Target, a DUF7878 domain-containing protein from Acinetobacter: MKISYKITQGPQSSIINPIVASEIEGTLRIEVKNNTIFNEEDILLLEFAIYIKKWLDSDKDSNFIYESMEFEEKPILSFEKKEDKLWKINSVWFNQDQSDIYVSHPELINACTNFIDDFTSEFKGITFQY

Starting antibody Fv, numbered sequentially along its heavy (H:) and light (L:) chains: VH: QVQLVQSGAEVKKPGSSVKVSCKASGYTDTDYAISWVRQAPGQGLEYLGIIIPNNGFTNYNEKFKGRVTITADKSTSTAYMELSSLRSEDTAVYYCARSKAFGGLPSGGFDVWGQGTMVTVSS VL: DVVMTQSPLSLPVTLGQPASISCRSSQSRLQRNRRNRRYWFQQRPGQSPRRLIYKNYYRASGVPDRFSGSGSGTDFTLKISRVEAEDVGVYYCMQGFQGLITFGQGTKLEIK

This is the structural model for those sequences.
């Protein structure tokens, strides 16, 4: 499982404030077994990163539910614990072909951790606040 | 379900100040931003500024810097806009509008608006 | 300072006909993908503004599908495919960029 992103809109200013920081947007892409299962533009990438970081800093055994303030459809993305130690990936934007997407818990945690490491390496001075 | 309820109409003299309230209700998790927008009679919308109650951050339109102060009371879910040194040109309906926020990061969407508060400045 | 210029400022329309309102940002260095900072609001007579379109393309909840947003760069457009009597009011574009919130002057839509 791989979570990747491309920043399409973000601060270029030396001045960081909450308003400007909220303008960091781009494409969020998720791959499972080399298949792209999620590829959405206009994602508030810092918001998503805060959701992921909050979940990683928790017990990691609860469901992950991402509800973006920039969209009325919900949830944009979810990771739901299922039987046999499998986790289902779901989205309100998935079509019918995407009803059966499962990963292991270690795969999920590793993908989320790598995303946070990559995202924080691109931005100096970002503090996660949750 | 989210509602913004504003304080009542006010009549003020030039040189005085006005303070308008905006109470948010309808969510238990109130991470949001409140913006203030005014509309003079027969005119368009004009942005005044924003507050993020959870971290106290404010930002103002430069046109109003030094005359406008935006504050919030998290315990009552209420934001306030105070405009000082009032002039006849400040006669307007003053709106509050909500932007969703998460982690101190507001959206810019203004998805909920208050009912408006008429402020009349006359001698 | 960013100026948002709407056109037309007055728009008389026959019931059932299409309408189009354009908005231009004076910001010449706006990146092509910044269009998602673009919003449309409707203000019916005697009412508060309500959000119609957010992020240039998405209809707000409860907004009929006859409303659509489009555009790129410094120019963006609100379209109404068939005007109904309830569409009377003033329409505002809005842009947020680097903490600056700017409204257009408004377009008054009337039924002729």
């Amino acid at each position: 499982m791989k979570i990747s992103y491309k920043i399409t809109q973000g601060p270029q200013s030396s001045i960081i404030n909450p308003i400007v920081a909220s303008e960091i947007e781009g494409t969020l892409r998720i791959e499972v077994k080399n298949n792209t299962i999620f590829n959405e533009e206009d994602i508030l990438l810092l918001e998503f990163a805060i959701y992921i970081k909050k979940w990683l800093d928790s017990d990691k055994d609860s469901n992950f539910i991402y509800e973006s303030m920039e969209f009325e459809e919900k949830p944009i993305l979810s990771f739901e614990k299922k039987e046999d130690k499998l986790w289902k990936i779901n989205s309100v934007w998935f079509n019918q072909d995407q009803s059966d997407i499962y990963v292991s818990h270690p795969e999920l945690i590793n993908a989320c951790t790598n995303f946070i490491d990559d995202f924080t390496s691109e931005f100096k001075g970002i503090t996660f606040q949750y | 379900q989210v509602q913004l309820v504003q304080s009542g109409a006010e009549v003020k003299k030039p040189g005085s100040s006005v303070k308008v309230s905006c109470k948010a209700s309808g969510y238990t998790d109130t991470d949001y931003a409140i913006s203030w927008v005014r509309q003079a009679p027969g005119q368009g919308l004009e942005y005044l500024g924003i507050i993020i109650p959870n971290n106290g951050f404010t930002n103002y339109n430069e046109k109003f810097k030094g005359r406008v102060t935006i504050t919030a009371d998290k315990s009552t879910s209420t934001a306030y806009m105070e405009l000082s040194s009032l002039r006849s040109e400040d006669t307007a309906v003053y709106y509050c509008a909500r932007s969703k926020a998460f982690g101190g990061l507001p959206s810019g969407g203004f998805d909920v608006w208050g009912q408006g508060t008429m402020v009349t400045v006359s001698s | 300072d960013v100026v948002m210029t709407q056109s037309p400022l007055s728009l008389p329309v026959t019931l059932g006909q299409p309408a189009s309102i354009s908005c231009r940002s004076s910001q010449s260095r706006l990146q092509r993908n910044r269009r998602n900072r673009r919003y449309w609001f409707q203000q019916r007579p005697g009412q508060s503004p309500r959000r119609l379109i957010y992020k240039n393309y998405y209809r707000a909840s409860g907004v009929p599908d006859r409303f659509s947003g489009s555009g790129s760069g410094t120019d963006f457009t609100l379209k109404i495919s068939r005007v109904e009597a309830e569409d009377v009011g003033v329409y505002y574009c809005m842009q947020g960029f680097q903490g600056l919130i700017t409204f257009g002057q408004g377009t008054k839509l009337e039924i002729k």

All structures and binding outcomes here are computed estimates, and none has been tested by experiment.

## Step 1: H:Lys100 and L:Arg37

With H:K100V and L:R37N, the design comes out far behind the starting sequence in the prediction. Beforehand, H:Lys100 rests against target Met69, close to the like-charged Lys74, while L:Arg37 touches target Glu23 and forms a salt bridge with Glu25. The variant cannot be placed reliably on the target. Removing positive charge from an acidic site is a plausible cause, though neither edit is isolated. The start remains the parent sequence.

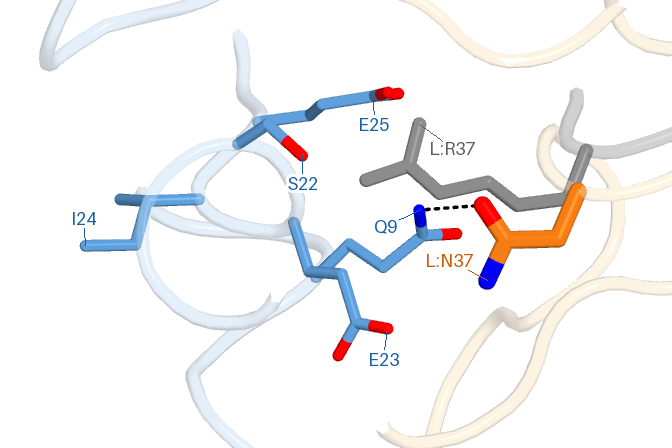
L:R37N, with the old side chain in gray, the new one in orange, and target residues including Glu23 and Glu25 in blue. Dashes in these pictures mark polar contacts in a single prediction; the text follows the consensus of the predictions, so the two can differ.

## Step 2: H:Ser107 and L:Arg37

H:S107E with L:R37K is far less likely to bind, by the model. In the parent sequence, H:Ser107 lies against target Met69 and L:Arg37 pairs with target Glu25; the variant has no dependable binding orientation. Lysine preserves the positive charge, so suspicion falls more naturally on the glutamate introduced near an acidic surface. Both edits are dropped.

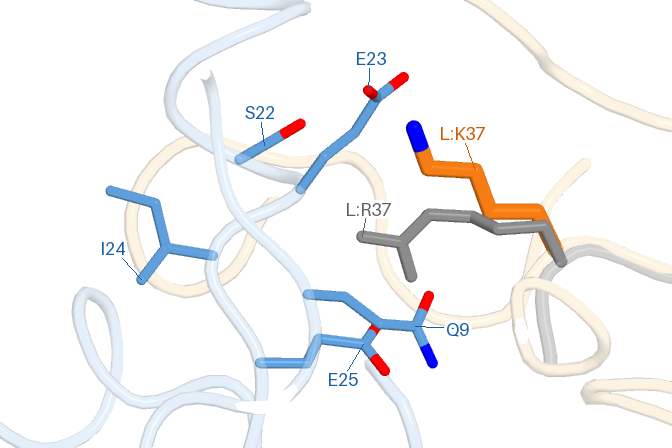
L:R37K laid onto the earlier pose, near target Ser22, Glu23 and Glu25.

## Step 3: H:Phe102 and H:Gly103

The pair H:F102R and H:G103T underperforms in silico. H:Phe102 covers target Ile50 and Tyr51, whereas arginine forms a salt bridge with Glu67 and leaves that patch to H:Thr103. Contacts appear elsewhere, but the backbone hydrogen bond from L:Gly99 to target Glu23 disappears. A small, polar threonine may be a poor substitute for an aromatic ring on this hydrophobic patch. The parent sequence stands.

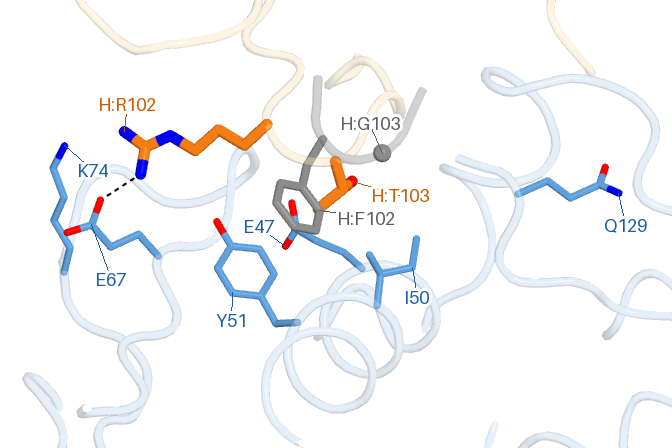
H:F102R and H:G103T with target Ile50, Tyr51 and Glu67.

## Step 4: H:Leu105 and L:Phe97

H:L105K and L:F97Y put the design far behind in the prediction. H:Leu105 sits among target Pro18, Ala21, Ser22, Leu46 and Ile50, while L:Phe97 only grazes Glu23. No trustworthy complex emerges for the variant. Burying a charge in that mostly nonpolar pocket would be costly, although the tyrosine may also contribute. Neither edit is kept.

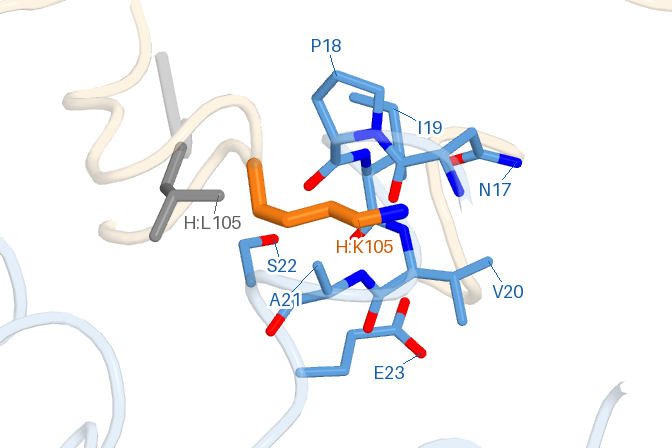
H:L105K laid onto the earlier pose, beside target Pro18, Ala21 and Ser22.

## Step 5: H:Gly56 and H:Gly108

Together, H:G56D and H:G108F outperform the parent sequence in silico. H:Gly108 hardly reaches target Glu70, but phenylalanine settles against Ile19. Position H:56 has no stable target contact before or after.

Elsewhere, H:Pro106 gains target Pro18, L:Lys55 gains Phe71, and L:Arg37 forms a salt bridge with Glu70. H:Ile50 lets go of target Ile19, and L:Arg37 of Glu23. The new hydrophobic contact is an attractive explanation, but the edits are not tested apart. Both enter the parent sequence.

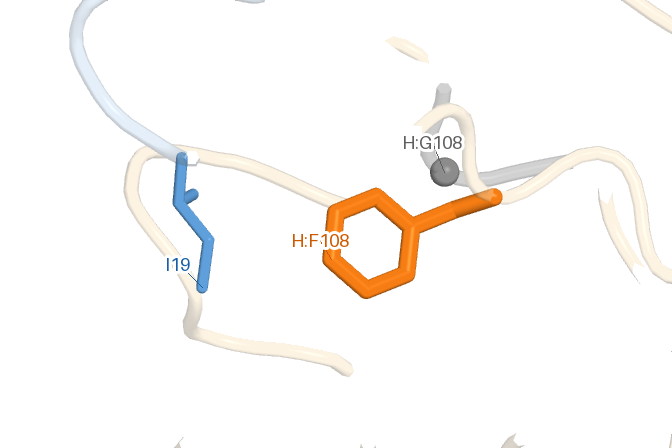
H:G108F beside target Ile19.

## Step 6: H:Pro106 and L:Arg35

H:P106A with L:R35L comes out about level in the prediction. Alanine keeps the backbone hydrogen bond to target Ser22 but gives up proline's packing against Pro18, Ile19 and Ser22. Leucine loses the contact that L:Arg35 makes with target Gln9. These side-chain contacts appear dispensable here, and the parent sequence stays as it is.

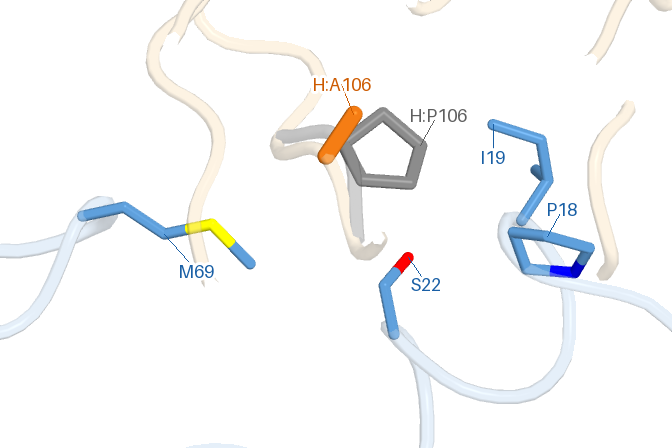
H:P106A with target Pro18, Ile19, Ser22 and Met69.

## Step 7: H:Leu105 and L:Gln98

By the model, H:L105F plus L:Q98Y is about as likely to bind as the parent sequence. H:Phe105 retains leucine's contacts with target Ala21, Ser22, Leu46 and Ile50, and adds Pro18. L:Tyr98 keeps the backbone hydrogen bond to target Glu23, leans on Gln9, Val20 and Glu23, and hydrogen-bonds to the Gly10 backbone. The contacts do not explain why this broader interface brings no gain. Neither edit is carried forward.

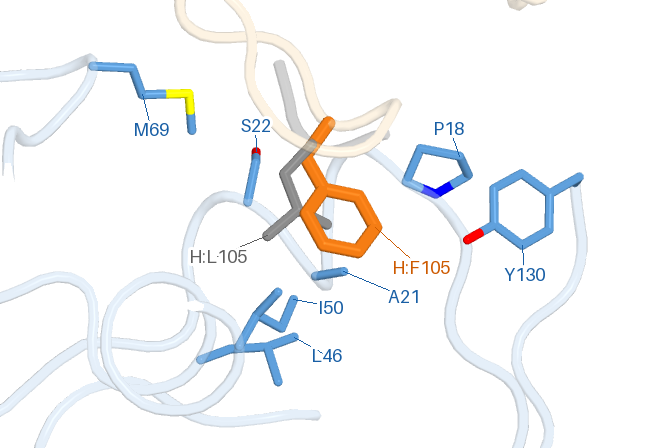
H:L105F among target Pro18, Ala21, Ser22, Leu46 and Ile50.

## Step 8: H:Phe57 and L:Tyr54

H:F57I and L:Y54I underperform by a wide margin in silico. H:Ile57 holds target Pro18 and Ile19 but loses Asn17. The framework residue L:Tyr54 lies against target Phe71 and Glu72 and hydrogen-bonds to the Glu72 backbone; isoleucine, lacking both ring and hydroxyl, merely brushes Glu72.

The binder also shifts, separating H:Phe108 from target Ile19, H:Pro106 from Pro18 and L:Lys55 from Phe71. One or both aromatic residues probably help set its orientation. The edits are discarded.

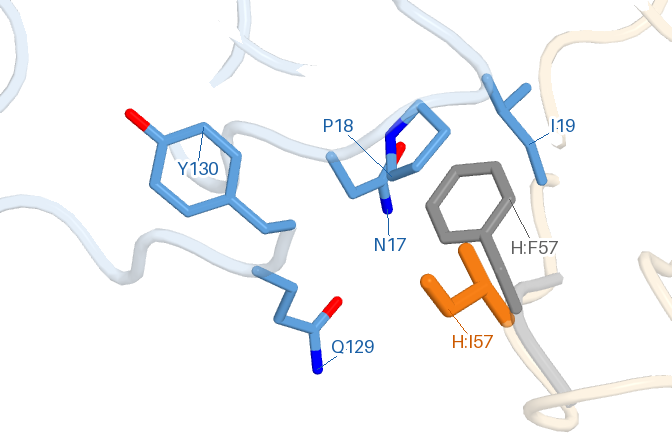
H:F57I near target Asn17, Pro18 and Ile19, with the old binder laid onto the new pose.

## Step 9: H:Phe57 and L:Arg37

The prediction places H:F57A with L:R37L far behind the parent sequence. H:Ala57 still meets target Pro18 and Ile19, but not Asn17. L:Arg37 by now hydrogen-bonds to target Ser22 and forms a salt bridge with Glu70; leucine's side chain can do neither and only skims Glu25.

The binder moves, bringing H:Ile50 and H:Ile52 onto target Ile19 while H:Leu105 loses Ala21 and H:Pro106 loses Pro18. The missing charge, the missing ring or both could be responsible. The parent sequence is unchanged.

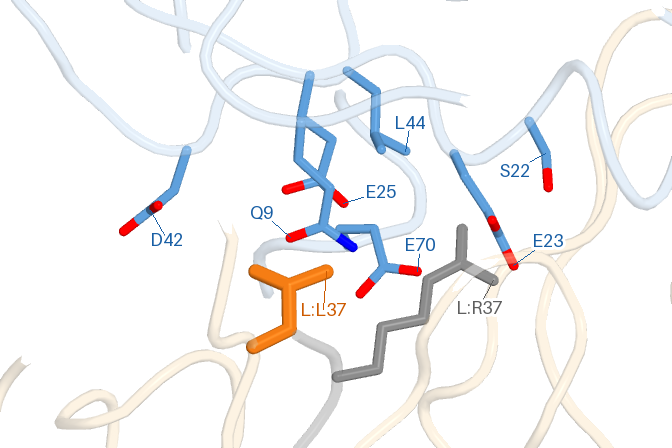
L:R37L with target Ser22, Glu25 and Glu70.

## Step 10: H:Leu105 and L:Arg37

H:L105M and L:R37K make the design more likely to bind, by the model. Methionine keeps target Ala21, Ser22 and Leu46 and exchanges Ile50 for Glu47. L:Lys37 gives up arginine's hydrogen bonds to target Ser22 but forms salt bridges with both Glu25 and Glu70. H:Pro106 loses target Ile19.

A flexible nonpolar chain in the pocket and a charge between the glutamates could each help. The result also suggests that H:S107E is the main liability in step 2, although the background differs. Both edits join the parent sequence.

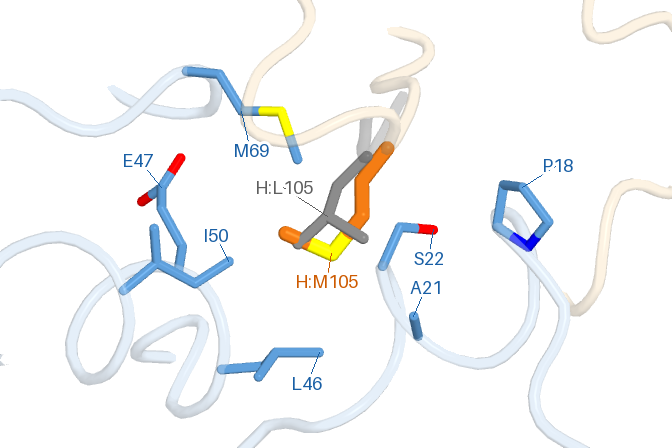
H:L105M among target Ala21, Ser22, Leu46, Glu47 and Ile50.

## Step 11: H:Ala101 and L:Phe97

H:A101F with L:F97M falls far behind in the prediction. Before and after, H:101 makes only glancing contact with target Met69, as does L:97 with Glu23. Other binder residues even gain contacts, so the interface does not explain the drop. Disturbed packing of the antibody's own loops is one possibility. Neither edit is retained.

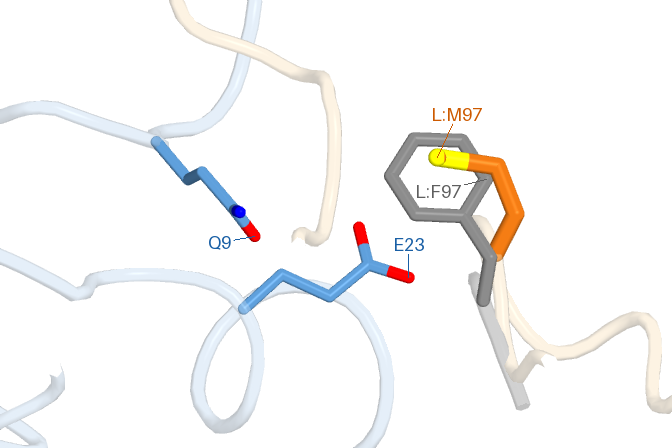
L:F97M near target Gln9 and Glu23.

## Step 12: L:Gln98 and L:Leu100

In silico, L:Q98G and L:L100Q roughly tie with the parent sequence, which is kept. Glycine preserves the backbone hydrogen bond to target Glu23, as tyrosine does in step 7, suggesting that the side chain matters little. L:100 has no lasting target contact in either form. A salt bridge between L:Arg35 and target Glu41 is lost at no apparent cost.

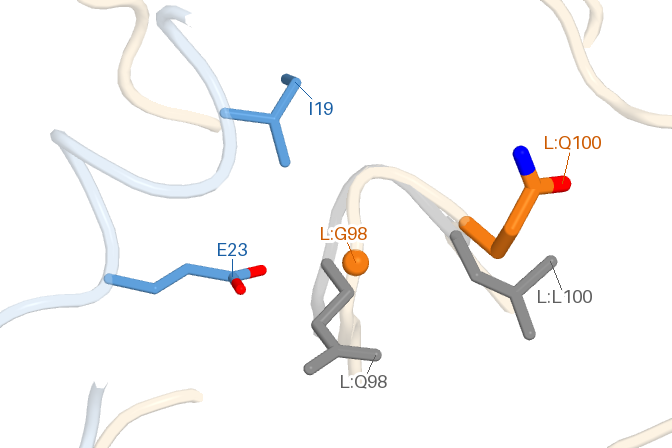
L:Q98G and L:L100Q with target Ile19 and Glu23.

## Step 13: H:Lys100 and L:Phe97

The variant carrying H:K100Y and L:F97Y is less likely to bind, by the model. H:Tyr100 rests on target Met69 as lysine does, and L:Tyr97 stays at the fringe of Glu23, so the contacts offer no explanation. The cost may lie in reduced positive charge or in accommodating a hydroxyl at L:97. Both edits are set aside.

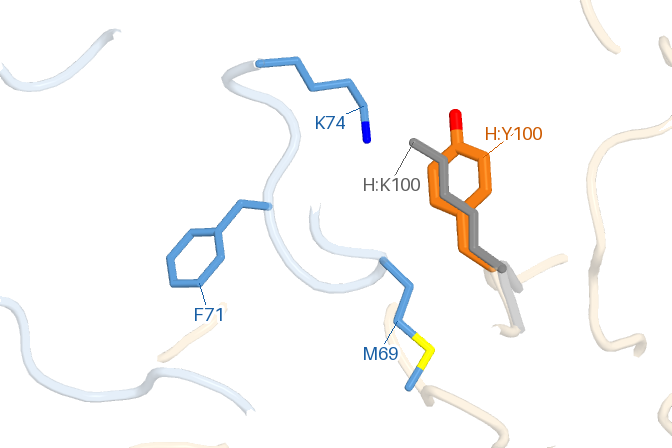
H:K100Y beside target Met69, Phe71 and Lys74.

## Step 14: H:Met105 and L:Phe97

H:M105F paired with L:F97L underperforms the parent sequence in silico. H:Phe105 keeps target Ala21, Ser22 and Leu46 and trades Glu47 for Pro18, while neighboring binder residues gain contacts. L:Leu97, like phenylalanine, scarcely meets target Glu23. Since H:Phe105 is tolerated in step 7, the loss may reflect an advantage of methionine, a need for L:Phe97, or both. The edits are not adopted.

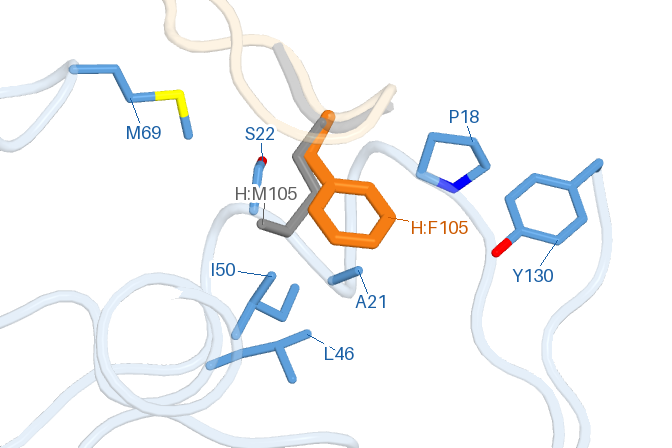
H:M105F among target Pro18, Ala21, Ser22 and Leu46.

## The resulting design

The best design is the one from step 10, carrying H:G56D, H:L105M, H:G108F and L:R37K. It comes out far ahead of the start in the prediction, with a confidently modeled interface.

Final sequence: VH: QVQLVQSGAEVKKPGSSVKVSCKASGYTDTDYAISWVRQAPGQGLEYLGIIIPNNDFTNYNEKFKGRVTITADKSTSTAYMELSSLRSEDTAVYYCARSKAFGGMPSFGFDVWGQGTMVTVSS VL: DVVMTQSPLSLPVTLGQPASISCRSSQSRLQRNRRNKRYWFQQRPGQSPRRLIYKNYYRASGVPDRFSGSGSGTDFTLKISRVEAEDVGVYYCMQGFQGLITFGQGTKLEIK

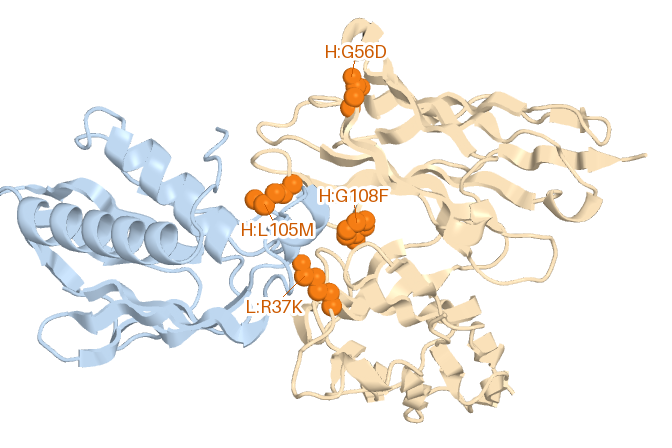
The whole final complex, with the target in pale blue, the binder in pale orange and the side chains that differ from the start as orange spheres.

## What the predictions favor

On the target's helices, the predictions favor hydrophobic side chains: H:Phe57 and H:Phe108 around Ile19, H:Phe102 over Ile50 and Tyr51, and a nonpolar H:105 against Ala21, Ser22 and Leu46, with methionine in the best design.

Across the target's acidic surface, they favor positive charge. L:Lys37 and L:Lys55 pair with Glu25 and Glu70, and L:Arg51 with Glu72. Alongside, the aromatic L:Tyr54 and L:Tyr58 cover target Phe71. L:98 holds target Glu23 through its backbone and tolerates very different side chains.

Because the edits come in pairs, the cautions are inferences. The predictions argue against charge at H:102 or H:105, an acid at H:107, neutral residues at L:37 or H:100, and removing the rings at H:57 and L:54. They also favor leaving L:Phe97 alone: it hardly contacts the target, yet every variant that replaces it comes out behind.